# Shaping a minibinder against a mycobacterial aminomethyltransferase

The target is an aminomethyltransferase from Mycobacteriaceae, possibly a single domain of it: MLAEKAAGPRRLLRGLRAVGRGVLRPGLAVLDGSTTVGLTTSGTFSPTLKAGIALALIDADAGVEDGQHLSVDVRGRALDCEVVRPPFVTAKTR

The starting binder has 65 residues: PNNPPYSPEEVRTLMEVLAMHLSHILGMDFDYLYDNYSRKQLLALYEKYRDKFPPPIREYIREYQ

The two are predicted to dock like this:
Amino acid sequence: MLAEKAAGPRRLLRGLRAVGRGVLRPGLAVLDGSTTVGLTTSGTFSPTLKAGIALALIDADAGVEDGQHLSVDVRGRALDCEVVRPPFVTAKTR
Amino acid sequence: PNNPPYSPEEVRTLMEVLAMHLSHILGMDFDYLYDNYSRKQLLALYEKYRDKFPPPIREYIREYQ
Repeated sequence: MLAEKAAGPRRLLRGLRAVGRGVLRPGLAVLDGSTTVGLTTSGTFSPTLKAGIALALIDADAGVEDGQHLSVDVRGRALDCEVVRPPFVTAKTR
Repeated sequence: PNNPPYSPEEVRTLMEVLAMHLSHILGMDFDYLYDNYSRKQLLALYEKYRDKFPPPIREYIREYQ
């Protein structure tokens, strides 16, 4: 946290929701245009959202905002994703 | 860390973070982990498999322990 700020480039945990069909999984590059800005650490399909979701570590200084669209490189294919703030599902009955 | 009490939203976020990563580590469904394990159980699994979590994710989780 505080030591991270002193140690150079840092990444922040962000959520991604796939806009189209695609398989999100760990280790996928996250891109803003042609620039790599992060990496996914997890991925699953959300039946509630009817969409793929992922957690990603995204460069803190990339100017990425919630609601912004980024691409995830899925085996050479760009998957459009929206940046969201976790939790992904806010209306859980559990 | 000297953290305030966590909101229900923060607890749900922690559980999502734990279950999403553990699902890949253990080869289990995310929904199964999230729906059937308590926060304490997910944290116990985290401690058992801690070395398999990316370091920045471990730092995130540390704030909730």

The site combines target strands, carrying Leu13, Thr44, Ile53, Leu55 and Leu57, with loops around Pro26, Thr41 to Gly43, and Arg85 to Phe88. The binder lays helix 1 across this surface, supported by helices 2 and 4.

All structures and binding outcomes here come from computation, not measurement. Each variant is compared with its parent, the best design up to that point.

## Helix 1 and the target's loops

Glu16Lys + Asp35Leu replaces a glutamate that rests on target Pro87 and Phe88 and hydrogen-bonds to the Phe88 backbone, along with an aspartate that has no steady partner. With both in place, the binder is predicted to fall far short of the parent. No reliable binding pose emerges. Reversing the charge beside a backbone NH is a plausible cause, though the two changes cannot be separated.

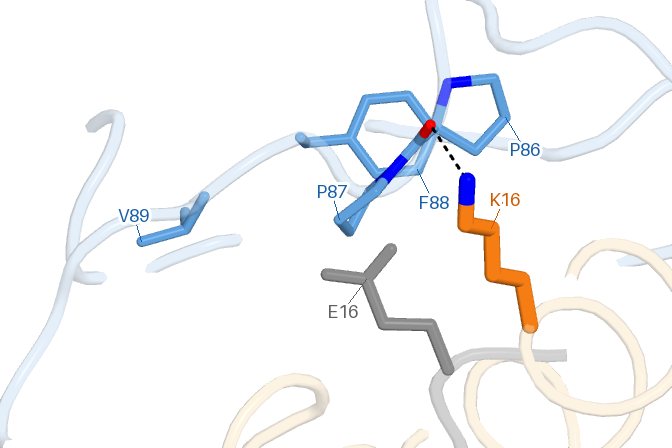
Glu16Lys beside target Pro87 and Phe88, with the old side chain gray, the new one orange and target residues blue. Only one of the repeated predictions is pictured each time, with dashes for its possible hydrogen bonds; a bond that most other predictions lack is treated as absent in the text.

His24Tyr alters a residue that touches target Pro26 and Ser42 and hydrogen-bonds to the Gly43 backbone. The change makes predicted binding much weaker. The binder has no clear placement, perhaps because tyrosine is too long to fit here while keeping that bond.

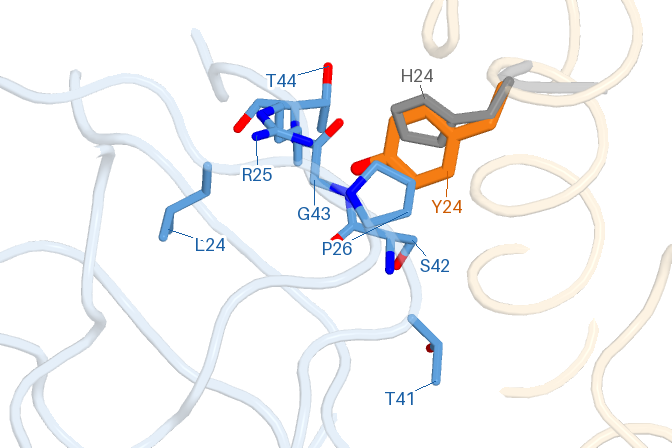
His24Tyr laid onto the parent's pose, near target Pro26, Ser42 and Gly43.

Thr13Tyr + Val17Tyr + His21Leu changes, respectively, a hydrogen bond to the target's Pro86 backbone, a contact with Leu55 and a hydrogen bond to Thr41. Upon these changes, the modelled complex forms far less readily. Its geometry is uncertain; two added rings may crowd the helix face, and leucine cannot replace histidine's hydrogen bond.

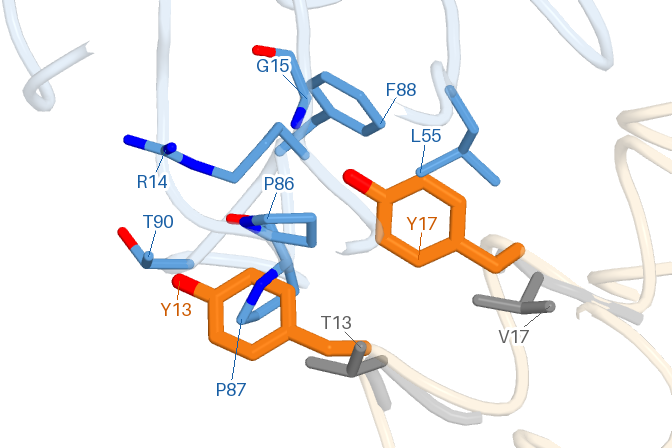
Thr13Tyr + Val17Tyr laid onto the parent's pose, near target Leu55, Pro86 and Phe88.

## Helix 2 and the middle of helix 1

Asp31Glu lengthens a helix 2 side chain that only grazes target Pro47. With it in place, the binder is predicted to outbind the parent. Glu31 hydrogen-bonds to target Ser46 and Thr48, so one extra methylene probably brings the carboxylate within reach of both hydroxyls. This variant becomes the parent.

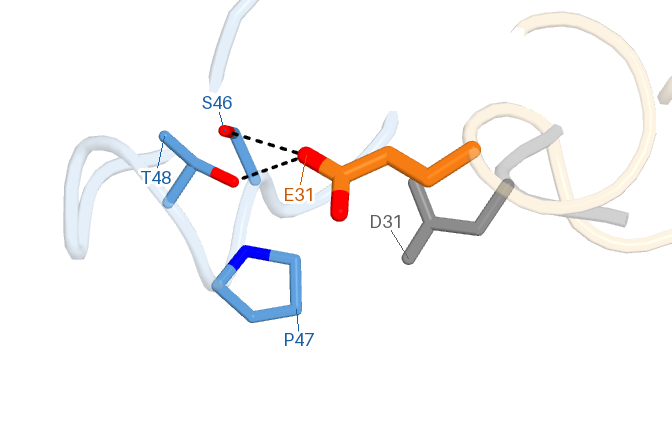
Asp31Glu beside target Ser46, Pro47 and Thr48.

Thr13Glu replaces the threonine that touches target Pro86 and bonds to its backbone. It makes computed binding weaker. Glu13 lies against Pro86 and Pro87 without that bond, probably because a carboxylate has no hydrogen to donate to a backbone carbonyl.

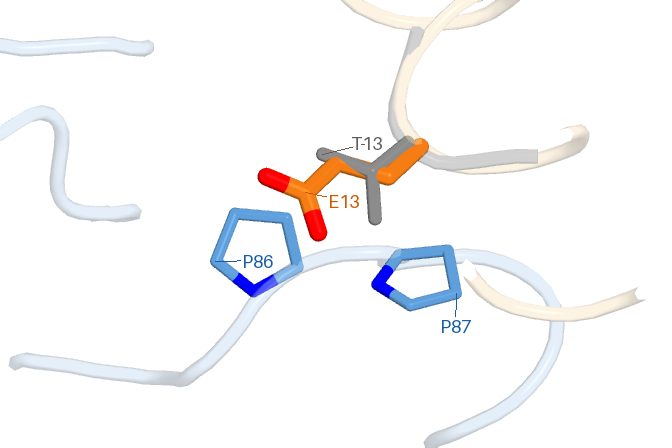
Thr13Glu beside target Pro86 and Pro87.

Met20Phe + Glu31Tyr changes the methionine nestled among target Ser42, Ile53, Ala54, Leu55 and Phe88, and the glutamate bonded to Ser46 and Thr48. The complex is then expected to form much less readily. Phe20 occupies roughly the same patch, Tyr31 keeps only the Ser46 bond, and binder His21 loses contact with target Ser42. Either the bulk at 20 or the missing bond could be responsible.

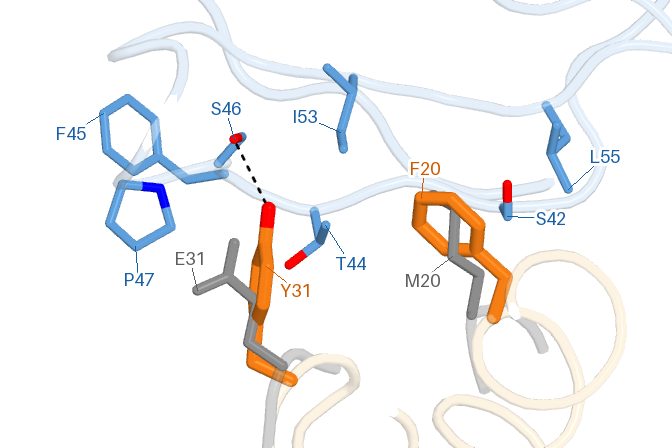
Met20Phe + Glu31Tyr with target Ser42, Ser46, Pro47, Ile53 and Leu55.

Met15Arg + Met20Phe + Glu31Asp alters the same two contact points, plus a methionine with no regular target contact. With these in place, the modelled binder badly underperforms the parent. It finds no dependable pose. Phe20 is again a suspect, but the return to the shorter aspartate probably costs something too.

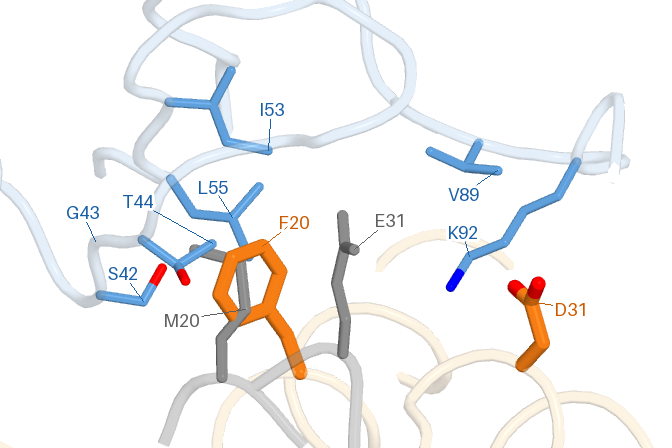
Met20Phe + Glu31Asp with target Ser42, Thr44, Ile53 and Leu55.

## Around target Pro87

Arg12Glu reverses the charge of a binder residue that leans on target Pro87. This weakens predicted binding. Glu12 still touches Pro87, and binder Phe30 gains a contact with target Val89, so the contacts do not explain the loss.

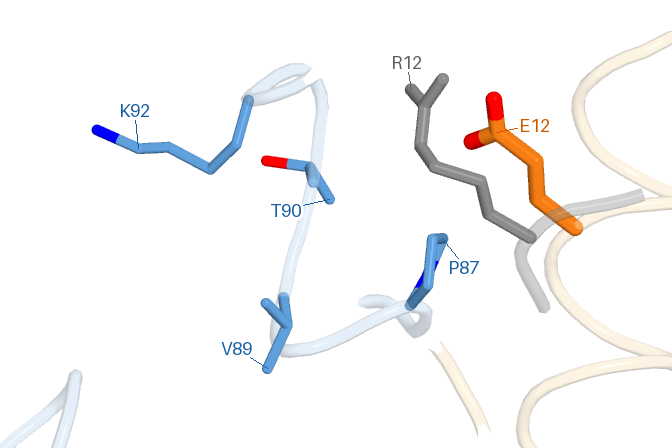
Arg12Glu near target Pro87, Val89, Thr90 and Lys92.

Arg12Trp + Thr13Arg + Glu31Asn changes the partners of target Pro87, of Pro86, and of Ser46 and Thr48. Upon these changes, the computed complex forms about as readily as before, and the parent is kept. Trp12 spreads over target Pro87, Thr90 and Ala91. Arg13 preserves the Pro86 backbone bond but approaches the like charge of target Arg85, while Asn31 trades its predecessor's bonds for one to the target's Phe45 backbone. Gains and losses may cancel.

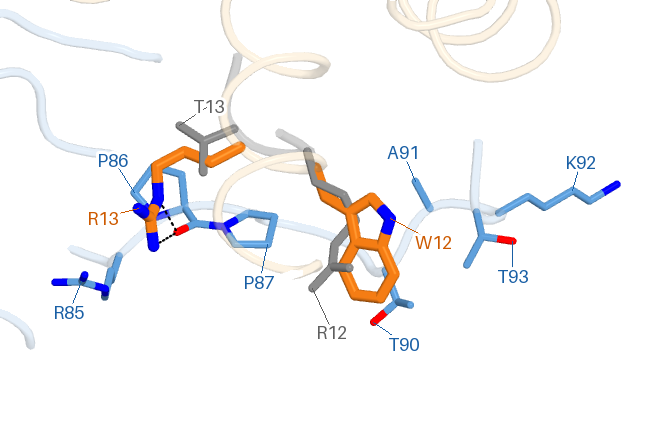
Arg12Trp + Thr13Arg with target Arg85, Pro86, Pro87, Thr90 and Ala91.

Arg12Ile swaps the arginine on target Pro87 for a branched hydrocarbon. With it, the binder is expected to underperform the parent. Ile12 retains the contact and binder Tyr34 gains one with target Val89, leaving the cause unclear. Touching Pro87 is apparently not all that arginine contributes.

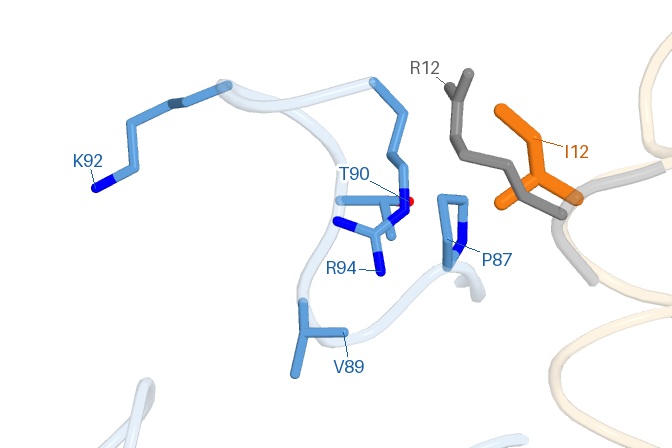
Arg12Ile near target Pro87, Val89 and Thr90.

Glu16Asp + Ile57Val shortens two binder side chains, one bonded to the target's Phe88 backbone and one resting on its Thr41 and Leu57. The pair makes modelled binding weaker. Asp16 keeps the glutamate's contacts, whereas Val57 no longer reaches target Leu57. Lost hydrophobic packing is a likely cost, although aspartate may share the blame.

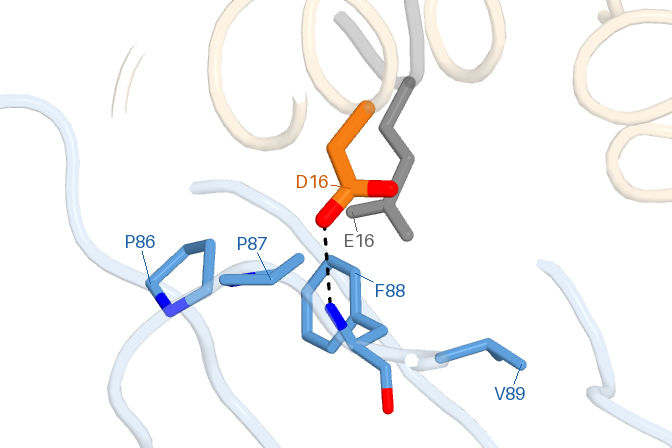
Glu16Asp beside target Pro87, Phe88 and Val89.

Glu16Val + His24Trp + Glu31Tyr replaces residues that hydrogen-bond to target Phe88, to Gly43, and to Ser46 and Thr48. The predicted complex now forms far less readily. All those bonds disappear: Val16 sits on target Leu55 and Pro86, Trp24 on Arg25 and Pro26, and Tyr31 bonds to the Pro87 backbone. Binder Arg12, Val17 and Phe30 also lose contacts, suggesting that the whole binder shifts without its polar anchors.

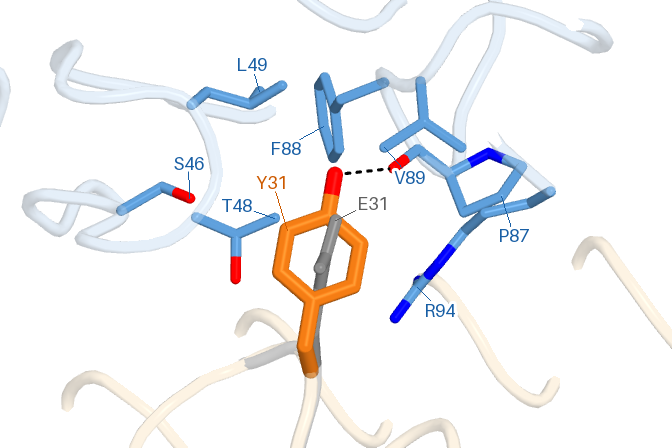
Glu31Tyr, with the parent laid onto the new pose, near target Thr48, Pro87 and Val89.

## The target's strands

Met20Tyr puts a phenol where methionine meets the patch around target Ile53, Leu55 and Phe88. With this single change, the binder is predicted to trail the parent by a wide margin. No convincing pose remains, which suggests that the patch has little room for a rigid ring with a polar tip.

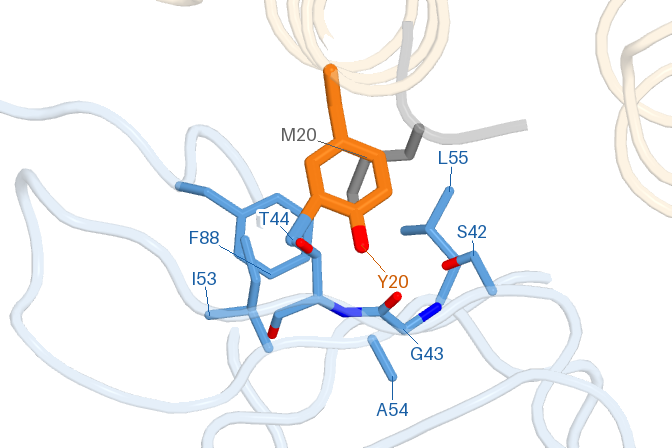
Met20Tyr with target Ser42, Ile53, Leu55 and Phe88.

Val17Glu + Met20Pro changes two residues that both cover target Leu55. Together they make computed binding much weaker. The binder cannot be placed with confidence. Glutamate would bring charge to a greasy surface, and proline is likely to distort helix 1.

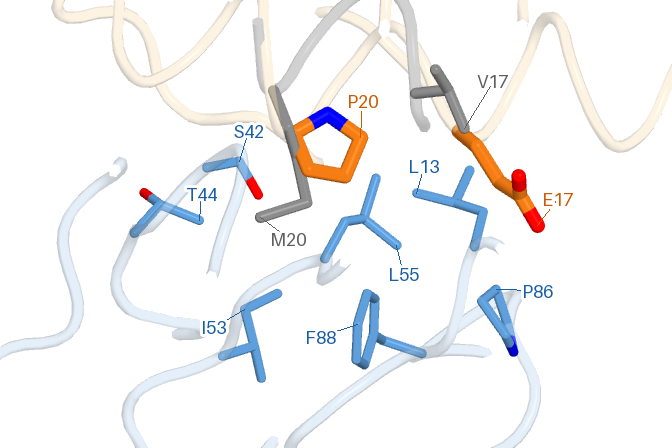
Val17Glu + Met20Pro with target Leu13, Ile53, Leu55 and Phe88.

Phe30Tyr + Ile57Phe enlarges the binder's contact with target Thr44 and its contact with Thr41 and Leu57. Upon these changes, the complex is expected to form much less readily. The pose is unresolved; either the added hydroxyl or the new ring may overfill a close fit.

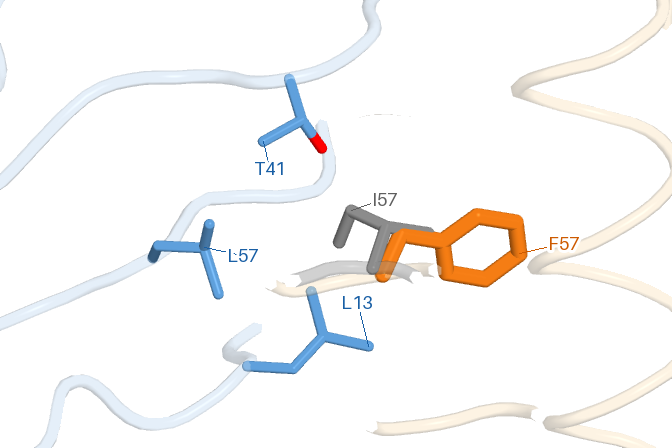
Ile57Phe laid onto the parent's pose, near target Leu13, Thr41 and Leu57.

Glu16Ala + His21Glu + Phe30Leu alters the hydrogen-bond partners of target Phe88 and Thr41 and the ring on Thr44. With all three, the modelled binder falls far below the parent. It settles on no clear pose, plausibly because several supports weaken at once.

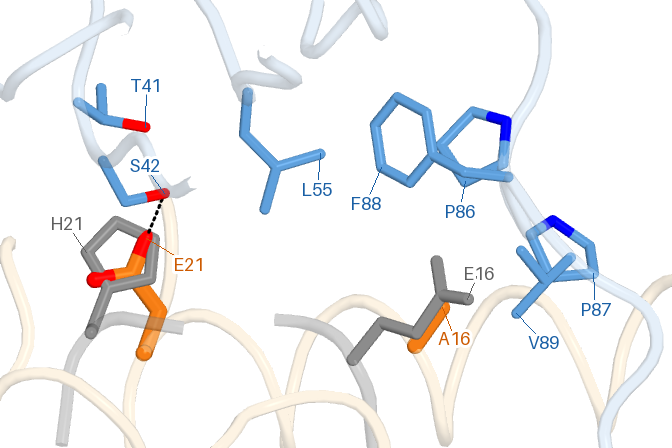
Glu16Ala + His21Glu with target Thr41, Ser42, Pro87 and Phe88.

## Around target Gly43

Pro5Asn + His24Asn changes a loop proline with no steady target contact and the histidine that touches target Pro26 and Ser42 and bonds to Gly43. The pair makes predicted binding stronger. Asn24 keeps the Pro26 contact and the Gly43 backbone bond, while Asn5 remains unengaged. Binder Glu31 adds a bond to the target's Thr48 backbone, and binder Pro54 picks up target Thr41. A compact amide at 24 may let the binder seat better, though Asn5 could help indirectly. Both changes carry forward.

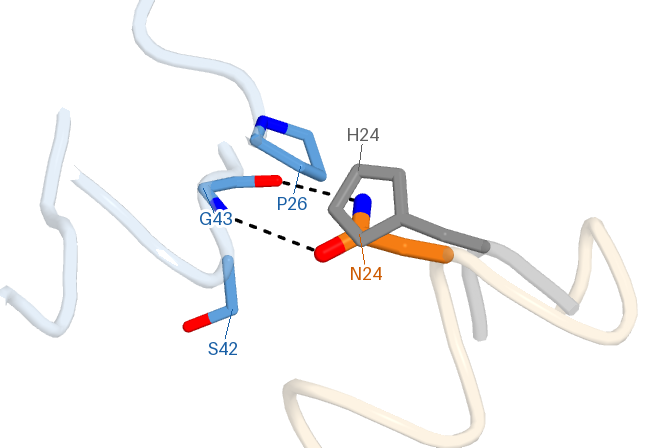
His24Asn beside target Pro26, Ser42 and Gly43.

Met20Leu + Pro56Asp + Glu63Pro changes the methionine on the target's Leu55 patch, a proline on target Leu57, and a glutamate without a steady partner. Upon these changes, the modelled complex forms more readily. Leu20 touches target Ser42, Gly43, Thr44 and Leu55, Asp56 stays on Leu57, and Pro63 makes no lasting contact. Leucine may supply hydrophobic packing without aromatic bulk, but no change can be credited alone. All three are kept.

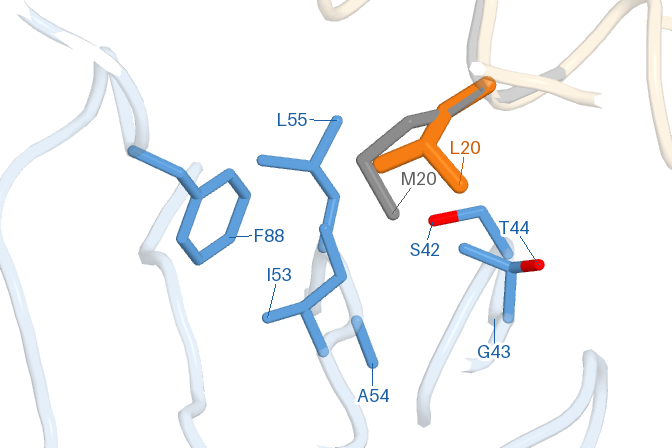
Met20Leu with target Ser42, Gly43, Thr44 and Leu55.

## The whole interface

The best design combines Pro5Asn + Met20Leu + His24Asn + Asp31Glu + Pro56Asp + Glu63Pro: PNNPNYSPEEVRTLMEVLALHLSNILGMDFEYLYDNYSRKQLLALYEKYRDKFPPDIREYIRPYQ

It is predicted to bind far better than the start, with a confidently modelled interface. Here binder Tyr34 also rests on target Lys92, which forms a salt bridge with binder Asp35, while Thr13 is no longer among the binder's steady contacts.

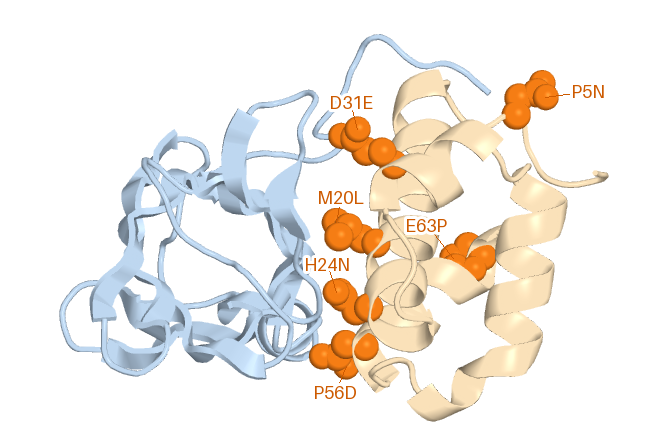
The final complex, with the target pale blue, the binder pale orange and side chains that differ from the start as orange spheres.

The predictions favor a modestly sized hydrophobic center surrounded by hydrogen bonds. Binder Val17 and Leu20 cover target Leu55. Around them, Glu16 bonds to the target's Phe88 and Val89 backbone, His21 to Thr41, and a compact polar Asn24 to the Gly43 backbone. Position 31 does best with glutamate, long enough to reach target Ser46 and Thr48; this is the only gain traced to a single change.

At the edges, the favored design keeps binder Glu9 paired with target Arg85, Arg12 on Pro87, Phe30 on Thr44, Ile57 on Thr41 and Leu57, and Tyr60 on Leu13. Single changes argue against tyrosine at binder positions 20 and 24, glutamate at 12 and 13, and isoleucine at 12. Combined changes warn, less conclusively, against other large rings at 20 and 24, proline within helix 1, and giving up Glu16.